# Editing an antibody Fv against MazF

The target was MazF from Desulfomicrobium, an mRNA interferase of a toxin family that cleaves RNA. The site was a patch of strands, loops and a little helix, where hydrophobic side chains lay among charged ones.

Target sequence: MIKRGDIFVMPFPFTDLKNAKVRPVLVLSSLPGNDCIVCMLTTQPSRSQYAVPLSPNDTKNAAVRPGLIRVDRIVTCEDRIFLKKIDELKPDKLQETLDATKTVFD

Starting Fv: VH: QVQLVQSGAEVKKPGASVKVSCKASGYTFTSHDIHWVRQAPGQGLEWMGWIDPLIGRTNYTQMFQGRVTMTRDTSISTAYMEVSRLRSDDTAVYYCARGKFVDWDKEYFDVWGKGTTVTVSS VL: QSALTQPPSASGSPGQSVTISCTGTSSDVRNYNYVSWYQQHPGKAPKLMIYEATKRASGVPDRFSGSKSGNTASLTVSGLQAEDEADYYCSSNPDITTTVFGGGTKLTVL

The two are predicted to dock like this:
């Protein structure tokens, strides 16, 4: 069962999946009907107040690059678009991320 | 201890199918993907593909497209690999291996099953 | 032929050092920071020796070391022992969906 805190990769709108430019996403919520609310992970720097720092130490498998959780880059997608699960946030970072997500709507 | 325990040796005729099992223990089965790798007698390792046990997504090498099916049963932490329309050159040892991700898009195989010998002969 | 090229054989005398190369064709040289190496004795499953080009897997003696330069990764076995006689495979990931193995190198201890 897909759950909050899971980190997946999914294909992006590039023309060649064999040279795949996949994007990592963080599951914020699992919804009825096999939908998920996700936010994007990035290695690009950002001055956004909604960018939460992420390091391999913040995840269960240390499979992520150092970067940012963009809690302001939220999308709903069907879970069938996910390519594979690669990691999962540790509880402390997940809570920090959820708290930051709330502030987007203040 | 993390283990992958594979099913026993198989002898098949050309045209038949074989289904090999790989039972995982010692870790959360859905947290890592499972790869299948074969090795014909006297030959090198040949990667066949993977399955994500959480969502059931698979990817196969082009050589096996249409002939291989990888599945899993999460209730018993077991992955399966089936090859149909067997030929004599499918005679090989088939290994399952657990993938471990690093740097989001790179992977290595930290735990291997002991292998399942499949012999295809008439 | 695989996208990773290894010499088919290598040899050394006990106590000496042997280096096995693994050369790729990808122009993205970052891929070779993540080459892994596997040892396989006859009749046995492969065993992870090196991951991320240079890191030893748990329980692997420190006489095994990995290195990388450009599109070539190398496995060096120093203080060669009879038990190091085995086949050695490198592996890389051209993308997240794909794994490739080198053709393998048979290491003989003379």
């Amino acid at each position: 069962m897909i759950k909050r805190g899971d980190i997946f990769v999914m294909p992006f709108p590039f023309t060649d999946l064999k040279n795949a430019k996949v994007r990592p996403v963080l599951v914020l919520s699992s919804l009825p009907g096999n939908d998920c609310i996700v936010c994007m992970l990035t290695t690009q720097p950002s001055r956004s107040q909604y960018a939460v720092p992420l390091s391999p130490n913040d995840t269960k498998n240390a499979a992520v690059r150092p970067g940012l959780i963009r809690v302001d880059r939220i999308v709903t997608c069907e879970d069938r678009i996910f390519l594979k699960k690669i990691d999962e946030l540790k509880p402390d970072k997940l809570q920090e991320t959820l708290d930051a997500t709330k502030t987007v709507f203040d | 201890q993390v283990q992958l325990v594979q099913s026993g040796a198989e002898v098949k005729k050309p045209g038949a199918s074989v289904k090999v099992s790989c039972k995982a223990s010692g870790y959360t089965f859905t947290s890592h993907d499972i790869h299948w790798v074969r090795q014909a007698p006297g030959q090198g390792l040949e990667w066949m593909g993977w399955i994500d046990p959480l969502i059931g997504r698979t990817n196969y090498t082009q050589m096996f497209q249409g002939r291989v099916t990888m599945t899993r049963d999460t209730s018993i932490s077991t992955a399966y690999m089936e090859v149909s329309r067997l030929r004599s050159d499918d005679t090989a040892v088939y290994y399952c291996a657990r993938g471990k991700f690093v740097d989001w898009d790179k992977e290595y195989f930290d735990v291997w099953g002991k292998g399942t010998t499949v012999t295809v002969s008439s | 032929q695989s996208a990773l090229t290894q010499p088919p054989s290598a040899s050394g005398s006990p106590g000496q050092s042997v280096t096995i190369s693994c050369t790729g064709t990808s122009s993205d040289v970052r891929n070779y920071n993540y080459v892994s190496w596997y040892q396989q004795h006859p009749g046995k499953a492969p065993k992870l020796m090196i991951y991320e080009a240079t890191k030893r897997a748990s329980g692997v003696p420190d006489r095994f070391s990995g290195s990388k330069s450009g599109n070539t990764a190398s496995l060096t076995v120093s203080g060669l022992q009879a038990e190091d006689e085995a086949d050695y495979y490198c592996s890389s990931n051209p993308d997240i969906t794909t794994t490739v193995f080198g053709g393998g190198t048979k290491l003989t201890v003379l």

All structures and binding outcomes here were computed, and none was measured. Numbering runs sequentially along each chain rather than by an antibody scheme, and binder residues are marked heavy or light. Each step was compared with the working design, the best one up to that point.

## Heavy CDR-H1 and CDR-H2

Step 1 made heavy Leu54Met + light Thr98Ile. The CDR-H2 leucine lay against target Met1, Phe8 and Lys85, while the CDR-L3 threonine had no lasting contact. The pair was predicted to be beneficial and became the working design.

Heavy Met54 touched target Met1, Ile2 and Lys85, and light Ile98 stayed clear. Elsewhere, heavy Asp52 lost its hydrogen bond to the target Lys85 backbone. Flexible methionine may have suited the target's N-terminus, but neither edit was tested alone.

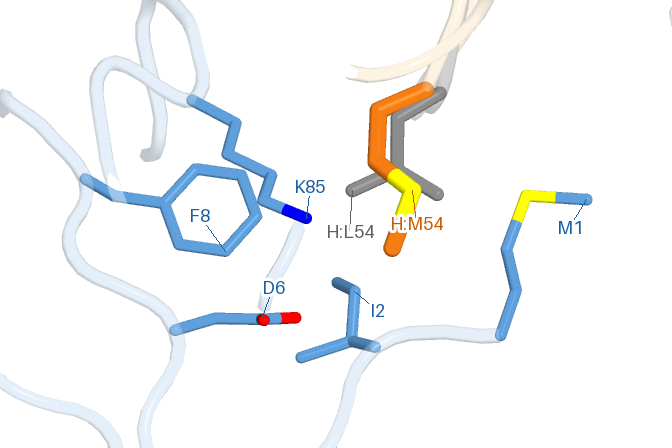
Heavy Leu54Met, with the old side chain gray, the new one orange, and target Met1, Ile2, Phe8 and Lys85 blue. Here and below, any dashes link polar atoms that lie close in one sampled model; the text goes by what most predictions agree on, which may be fewer bonds.

Step 2 combined heavy Ser31Asn + Asp33Phe + Ile55Met + Arg57His. In CDR-H1, the serine grazed target Asn61 and the aspartate formed a salt bridge with target Lys84. In CDR-H2, the isoleucine met target Ile2, Phe8 and Phe82, and the arginine hydrogen-bonded to the backbone of target Arg80 and Phe82.

Computed binding went down sharply, and the complex could not be modelled reliably. Loss of the arginine's bonds or crowding by phenylalanine could have contributed.

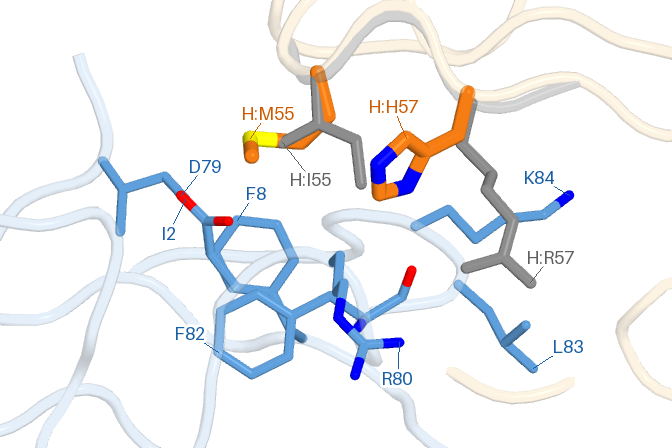
Heavy Arg57His + Ile55Met, overlaid on the earlier design's pose, near target Phe8, Arg80 and Phe82.

Step 3 tried heavy Ser31Leu alone, replacing the serine that brushed target Asn61. It came out ahead in the prediction and was kept. Leucine reached target Lys60, Asp87 and Glu88, and its backbone hydrogen-bonded to target Asn61. The bond from heavy Asp52 to target Lys85 also returned. Charged side chains have hydrocarbon stems, and the larger leucine probably gained by covering them.

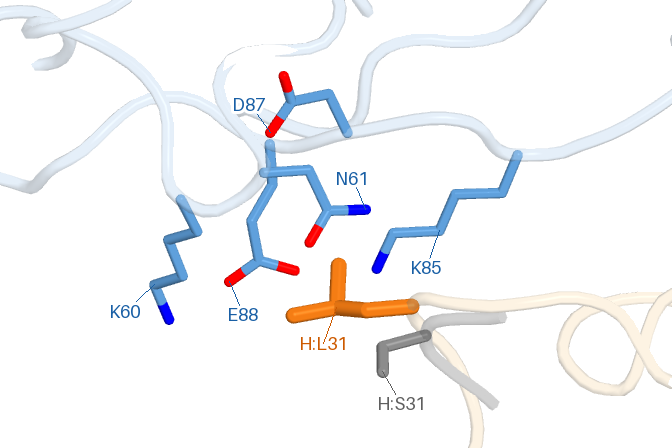
Heavy Ser31Leu beside target Lys60, Asn61, Asp87 and Glu88.

Step 4 made heavy Ile55Tyr + Phe101Ser. The isoleucine rested on target Ile2, Phe8 and Phe82, and the CDR-H3 phenylalanine on target Lys84 and Ile86. The pair was computed to be strongly unfavorable, with no dependable placement. Tyrosine may have been too bulky for its patch, while serine would have surrendered a broad nonpolar surface.

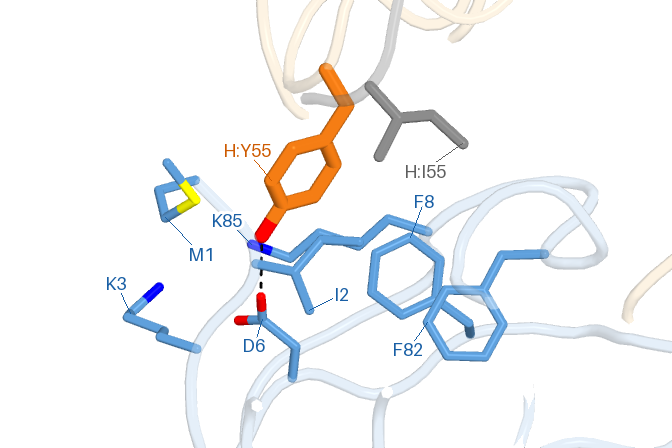
Heavy Ile55Tyr near target Ile2, Phe8 and Phe82.

Step 5 was heavy Arg57Val, at the arginine bonded to the backbone of target Arg80 and Phe82. It came out far behind in the prediction. Valine only skimmed target Phe82 and Leu83. The likely cost was the hydrogen bonding, since a short nonpolar side chain cannot donate to backbone carbonyls as arginine does.

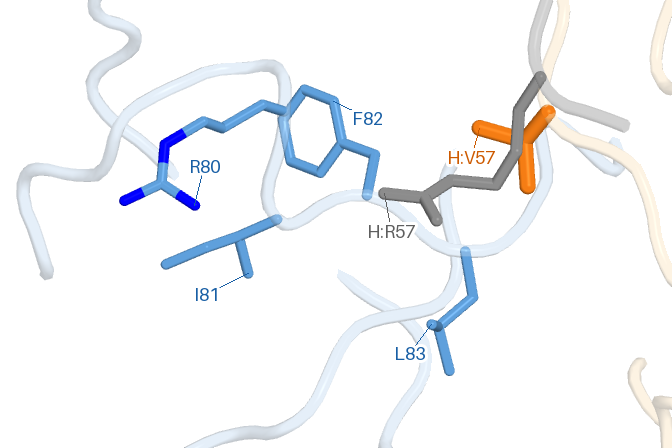
Heavy Arg57Val beside target Arg80, Ile81, Phe82 and Leu83.

## Heavy CDR-H3 and its neighboring loops

Step 6 joined heavy Met54Glu + Asp103Tyr + Trp104Phe + light Arg30Asp. The methionine by then touched target Met1, Ile2, Phe8 and Lys85. In CDR-H3, the aspartate and tryptophan both leaned on target Arg65 and made main-chain hydrogen bonds with target Ala63, and the tryptophan also covered target Pro24, Thr43, Val64 and Ile86. The light arginine had no steady partner.

The set was predicted to be highly deleterious and gave no trustworthy pose. A charge on a largely nonpolar patch and a smaller ring in CDR-H3 were both plausible causes.

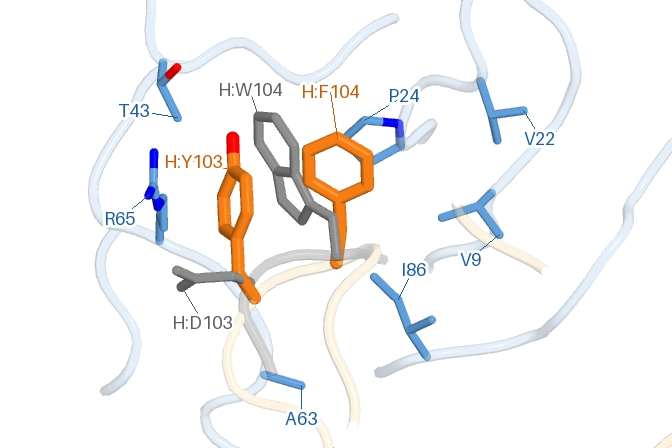
Heavy Trp104Phe + Asp103Tyr near target Pro24, Ala63, Arg65 and Ile86.

Step 7 made heavy Lys106Tyr, at a CDR-H3 position without persistent target contact. Computed binding went down steeply. Tyrosine found no partner either, and heavy Asp33 lost its packing against target Lys84. The contacts did not explain so large a drop.

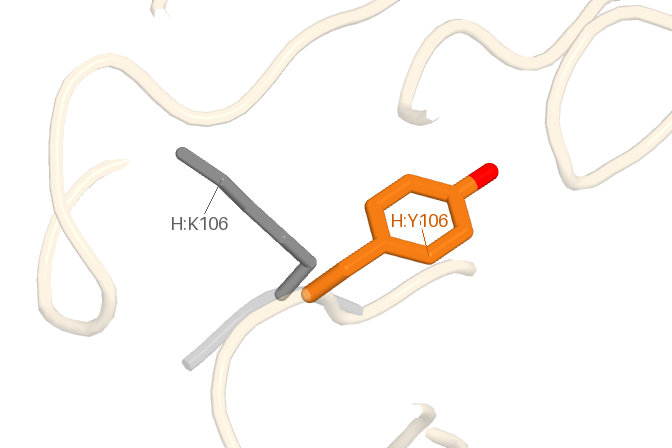
Heavy Lys106Tyr, with no target residue close enough to draw.

Step 8 paired heavy Glu107Ile + light Ile96Leu. The glutamate formed a salt bridge with target Lys84, while the CDR-L3 isoleucine touched target Val22 and Lys84 and bonded to that lysine through its backbone. The prediction put this variant far behind, with its placement uncertain. Removing the lysine's charge partner was a likely cause, though leucine's different branching may also have mattered.

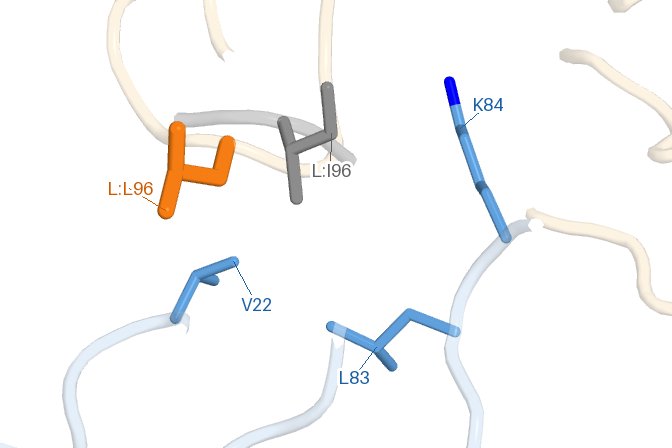
Light Ile96Leu, overlaid on the earlier design's pose, near target Val22, Leu83 and Lys84.

Step 9 made heavy Thr30Arg + Asp52Glu + Phe101Leu + Val102Ile. The threonine grazed target Lys85, and the valine target Ala63. The aspartate touched target Lys84 and bonded to the Lys85 backbone, and the phenylalanine covered target Lys84 and Ile86.

Together they were computed to be very unfavorable. Heavy Arg30 gained a salt bridge with target Glu88 but sat near target Lys3, Lys60 and Lys85. Heavy Glu52 lacked the backbone bond, and heavy Leu101 retained only target Ile86. Repulsion and lost contacts probably outweighed the new bridge.

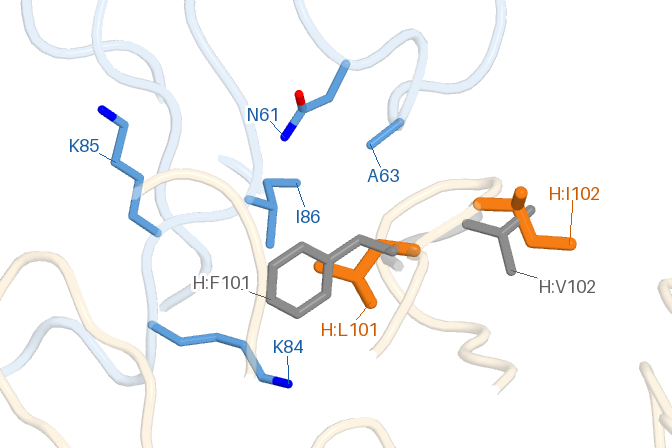
Heavy Phe101Leu + Val102Ile near target Ala63, Lys84 and Ile86.

Step 10 tried heavy Thr30Gln + Arg57Ser, replacing the faint contact with target Lys85 and the bonds to target Arg80 and Phe82. Computed binding fell a long way, and no convincing complex emerged. As with valine earlier, serine was probably too short to do the arginine's job.

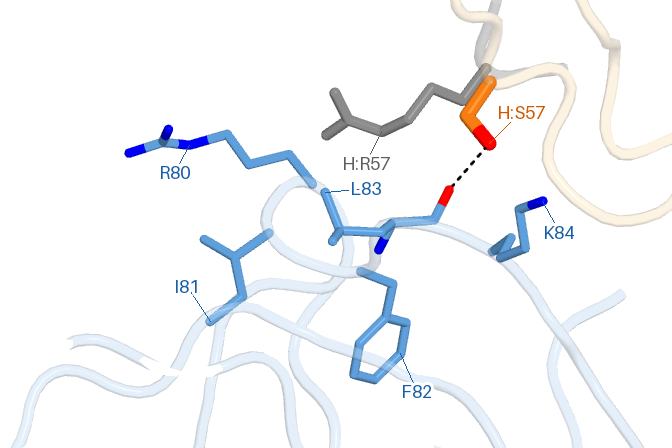
Heavy Arg57Ser beside target Arg80, Phe82 and Leu83.

Step 11 made heavy Trp50Lys + Trp104Val. The first tryptophan lay against target Lys84, and the second spanned the surface around target Pro24 and Arg65. These edits were predicted to be strongly deleterious and left the pose unresolved. Lysine would have faced a like charge, and valine could hardly have filled the space of an indole ring.

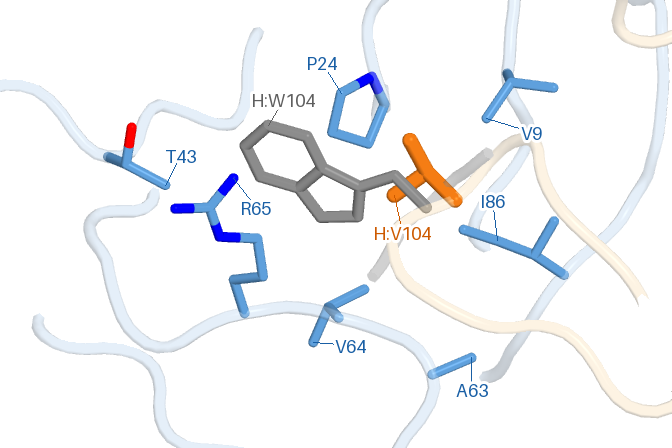
Heavy Trp104Val near target Pro24, Thr43, Val64 and Arg65.

## Around target Lys84, Phe8 and Arg65

Step 12 combined heavy Asp33Thr + Ile55Leu + Lys106Tyr + light Tyr32Leu. The aspartate was salt-bridged to target Lys84, and the isoleucine met target Ile2, Phe8 and Phe82. The other two had no stable contacts. Computed binding went up, and all four edits entered the working design.

Heavy Thr33 still touched target Lys84, which kept its bridge to heavy Glu107. Heavy Leu55 traded target Ile2 for Lys84, while heavy Tyr106 and light Leu32 stayed off the target. Closer packing around the lysine may have helped, but no edit could be credited individually. Heavy Lys106Tyr had fared badly alone, so its effect was either outweighed or dependent on context.

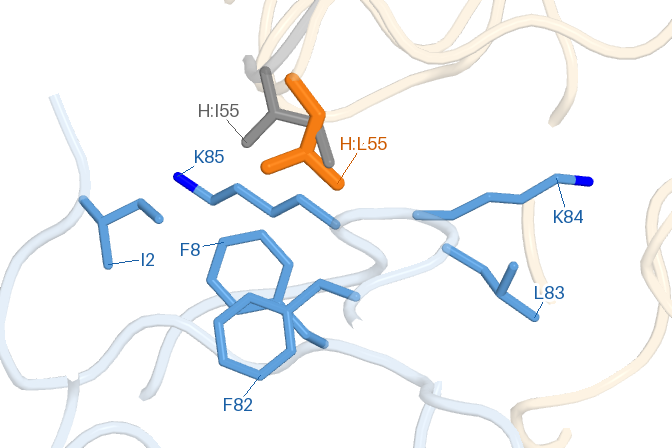
Heavy Ile55Leu among target Ile2, Phe8, Phe82 and Lys84.

Step 13 made heavy Arg57Tyr + Trp104Gln. The arginine still bonded to target Arg80 and Phe82, and the tryptophan covered target Pro24, Thr43, Val64 and Arg65. The pair came out far behind in the prediction. Tyrosine rested on target Arg80 without those bonds. Glutamine kept the main-chain bond to target Ala63 but lost Thr43 and Val64. Each apparently replaced only part of its predecessor's role.

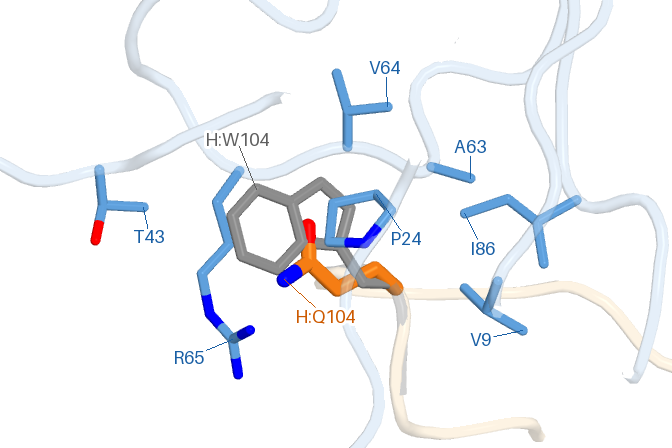
Heavy Trp104Gln near target Pro24, Thr43, Ala63 and Arg65.

Step 14 tried heavy Leu31Asp + Thr33Asp + Leu55Ile + Asp103His. Heavy Leu31 lay across target Lys60, Asn61, Lys85, Asp87 and Glu88. Heavy Thr33 and Leu55 both touched target Lys84, and heavy Asp103 met target Ala63 and Arg65.

The set was computed to be markedly unfavorable. Heavy Asp31 formed salt bridges with target Lys60 and Lys85 but approached the like-charged Glu88. Heavy Asp33 regained its bridge, heavy Ile55 returned to target Ile2, and heavy His103 preserved the existing contacts. The added bridges may not have repaid the repulsion and the cost of stripping water from charges.

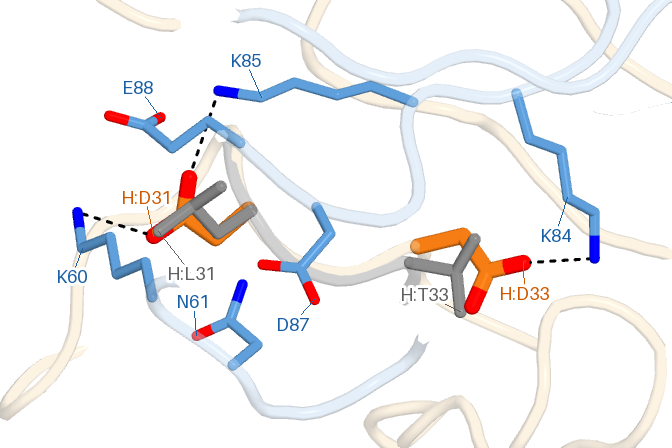
Heavy Leu31Asp + Thr33Asp near target Lys60, Lys84, Lys85 and Glu88.

Step 15 made heavy Leu55Val + Asp103Pro + Asp105Asn + Tyr106Leu. The leucine touched target Phe8, Phe82 and Lys84, heavy Asp103 met target Ala63 and Arg65, and heavy Asp105 met target Val22. The tyrosine had no regular partner.

Computed binding went down greatly. Valine reached only target Ile2 and Phe8, and asparagine shifted to target Val9. Proline lay along target Ala63 to Arg65, but both it and heavy Trp104 lacked the main-chain bonds to Ala63. Proline has no amide hydrogen and restricts the backbone, so it may have disrupted that pairing.

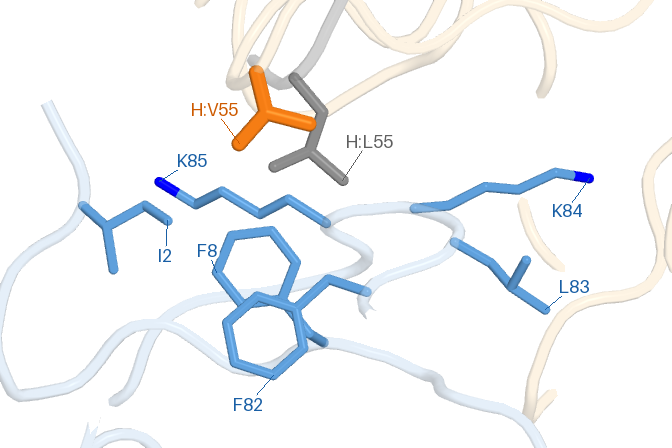
Heavy Leu55Val near target Ile2, Phe8, Phe82 and Lys84.

## The whole interface

The best design came from step 12 and was far ahead of the start in the prediction. It carried heavy Ser31Leu + Asp33Thr + Leu54Met + Ile55Leu + Lys106Tyr and light Tyr32Leu + Thr98Ile.

Final Fv: VH: QVQLVQSGAEVKKPGASVKVSCKASGYTFTLHTIHWVRQAPGQGLEWMGWIDPMLGRTNYTQMFQGRVTMTRDTSISTAYMEVSRLRSDDTAVYYCARGKFVDWDYEYFDVWGKGTTVTVSS VL: QSALTQPPSASGSPGQSVTISCTGTSSDVRNLNYVSWYQQHPGKAPKLMIYEATKRASGVPDRFSGSKSGNTASLTVSGLQAEDEADYYCSSNPDITITVFGGGTKLTVL

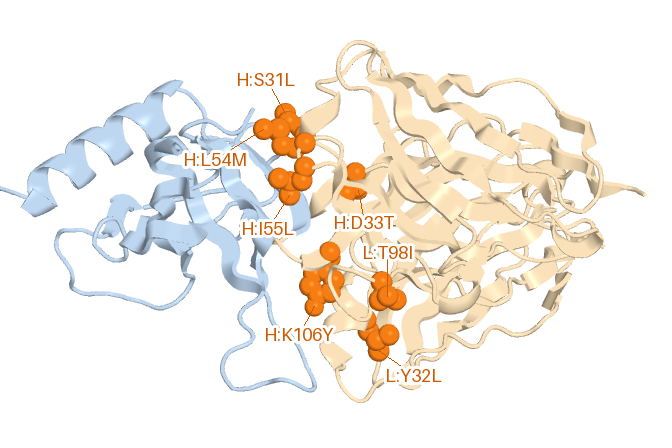
The final complex, with the target pale blue, the binder pale orange and side chains differing from the start as orange spheres.

The predictions favored surrounding target Lys84 with packing from heavy Thr33, Trp50, Leu55 and Phe101 and light Ile96, with heavy Glu107 as its charge partner. They also favored medium-sized nonpolar side chains at heavy 54 and 55, near target Phe8, and a large aromatic at heavy 104, although these positions were only edited in combination. Single edits gave firmer support to leucine at heavy 31 and arginine at heavy 57.

The favored design held the target's backbone through the side chains of heavy Asp52 and Arg57 and the main chain of heavy 103 and 104. The predictions argued against shrinking the contacting aromatics, putting proline at heavy 103, or adding charge at heavy 30 and 31, where the target presented both signs close together.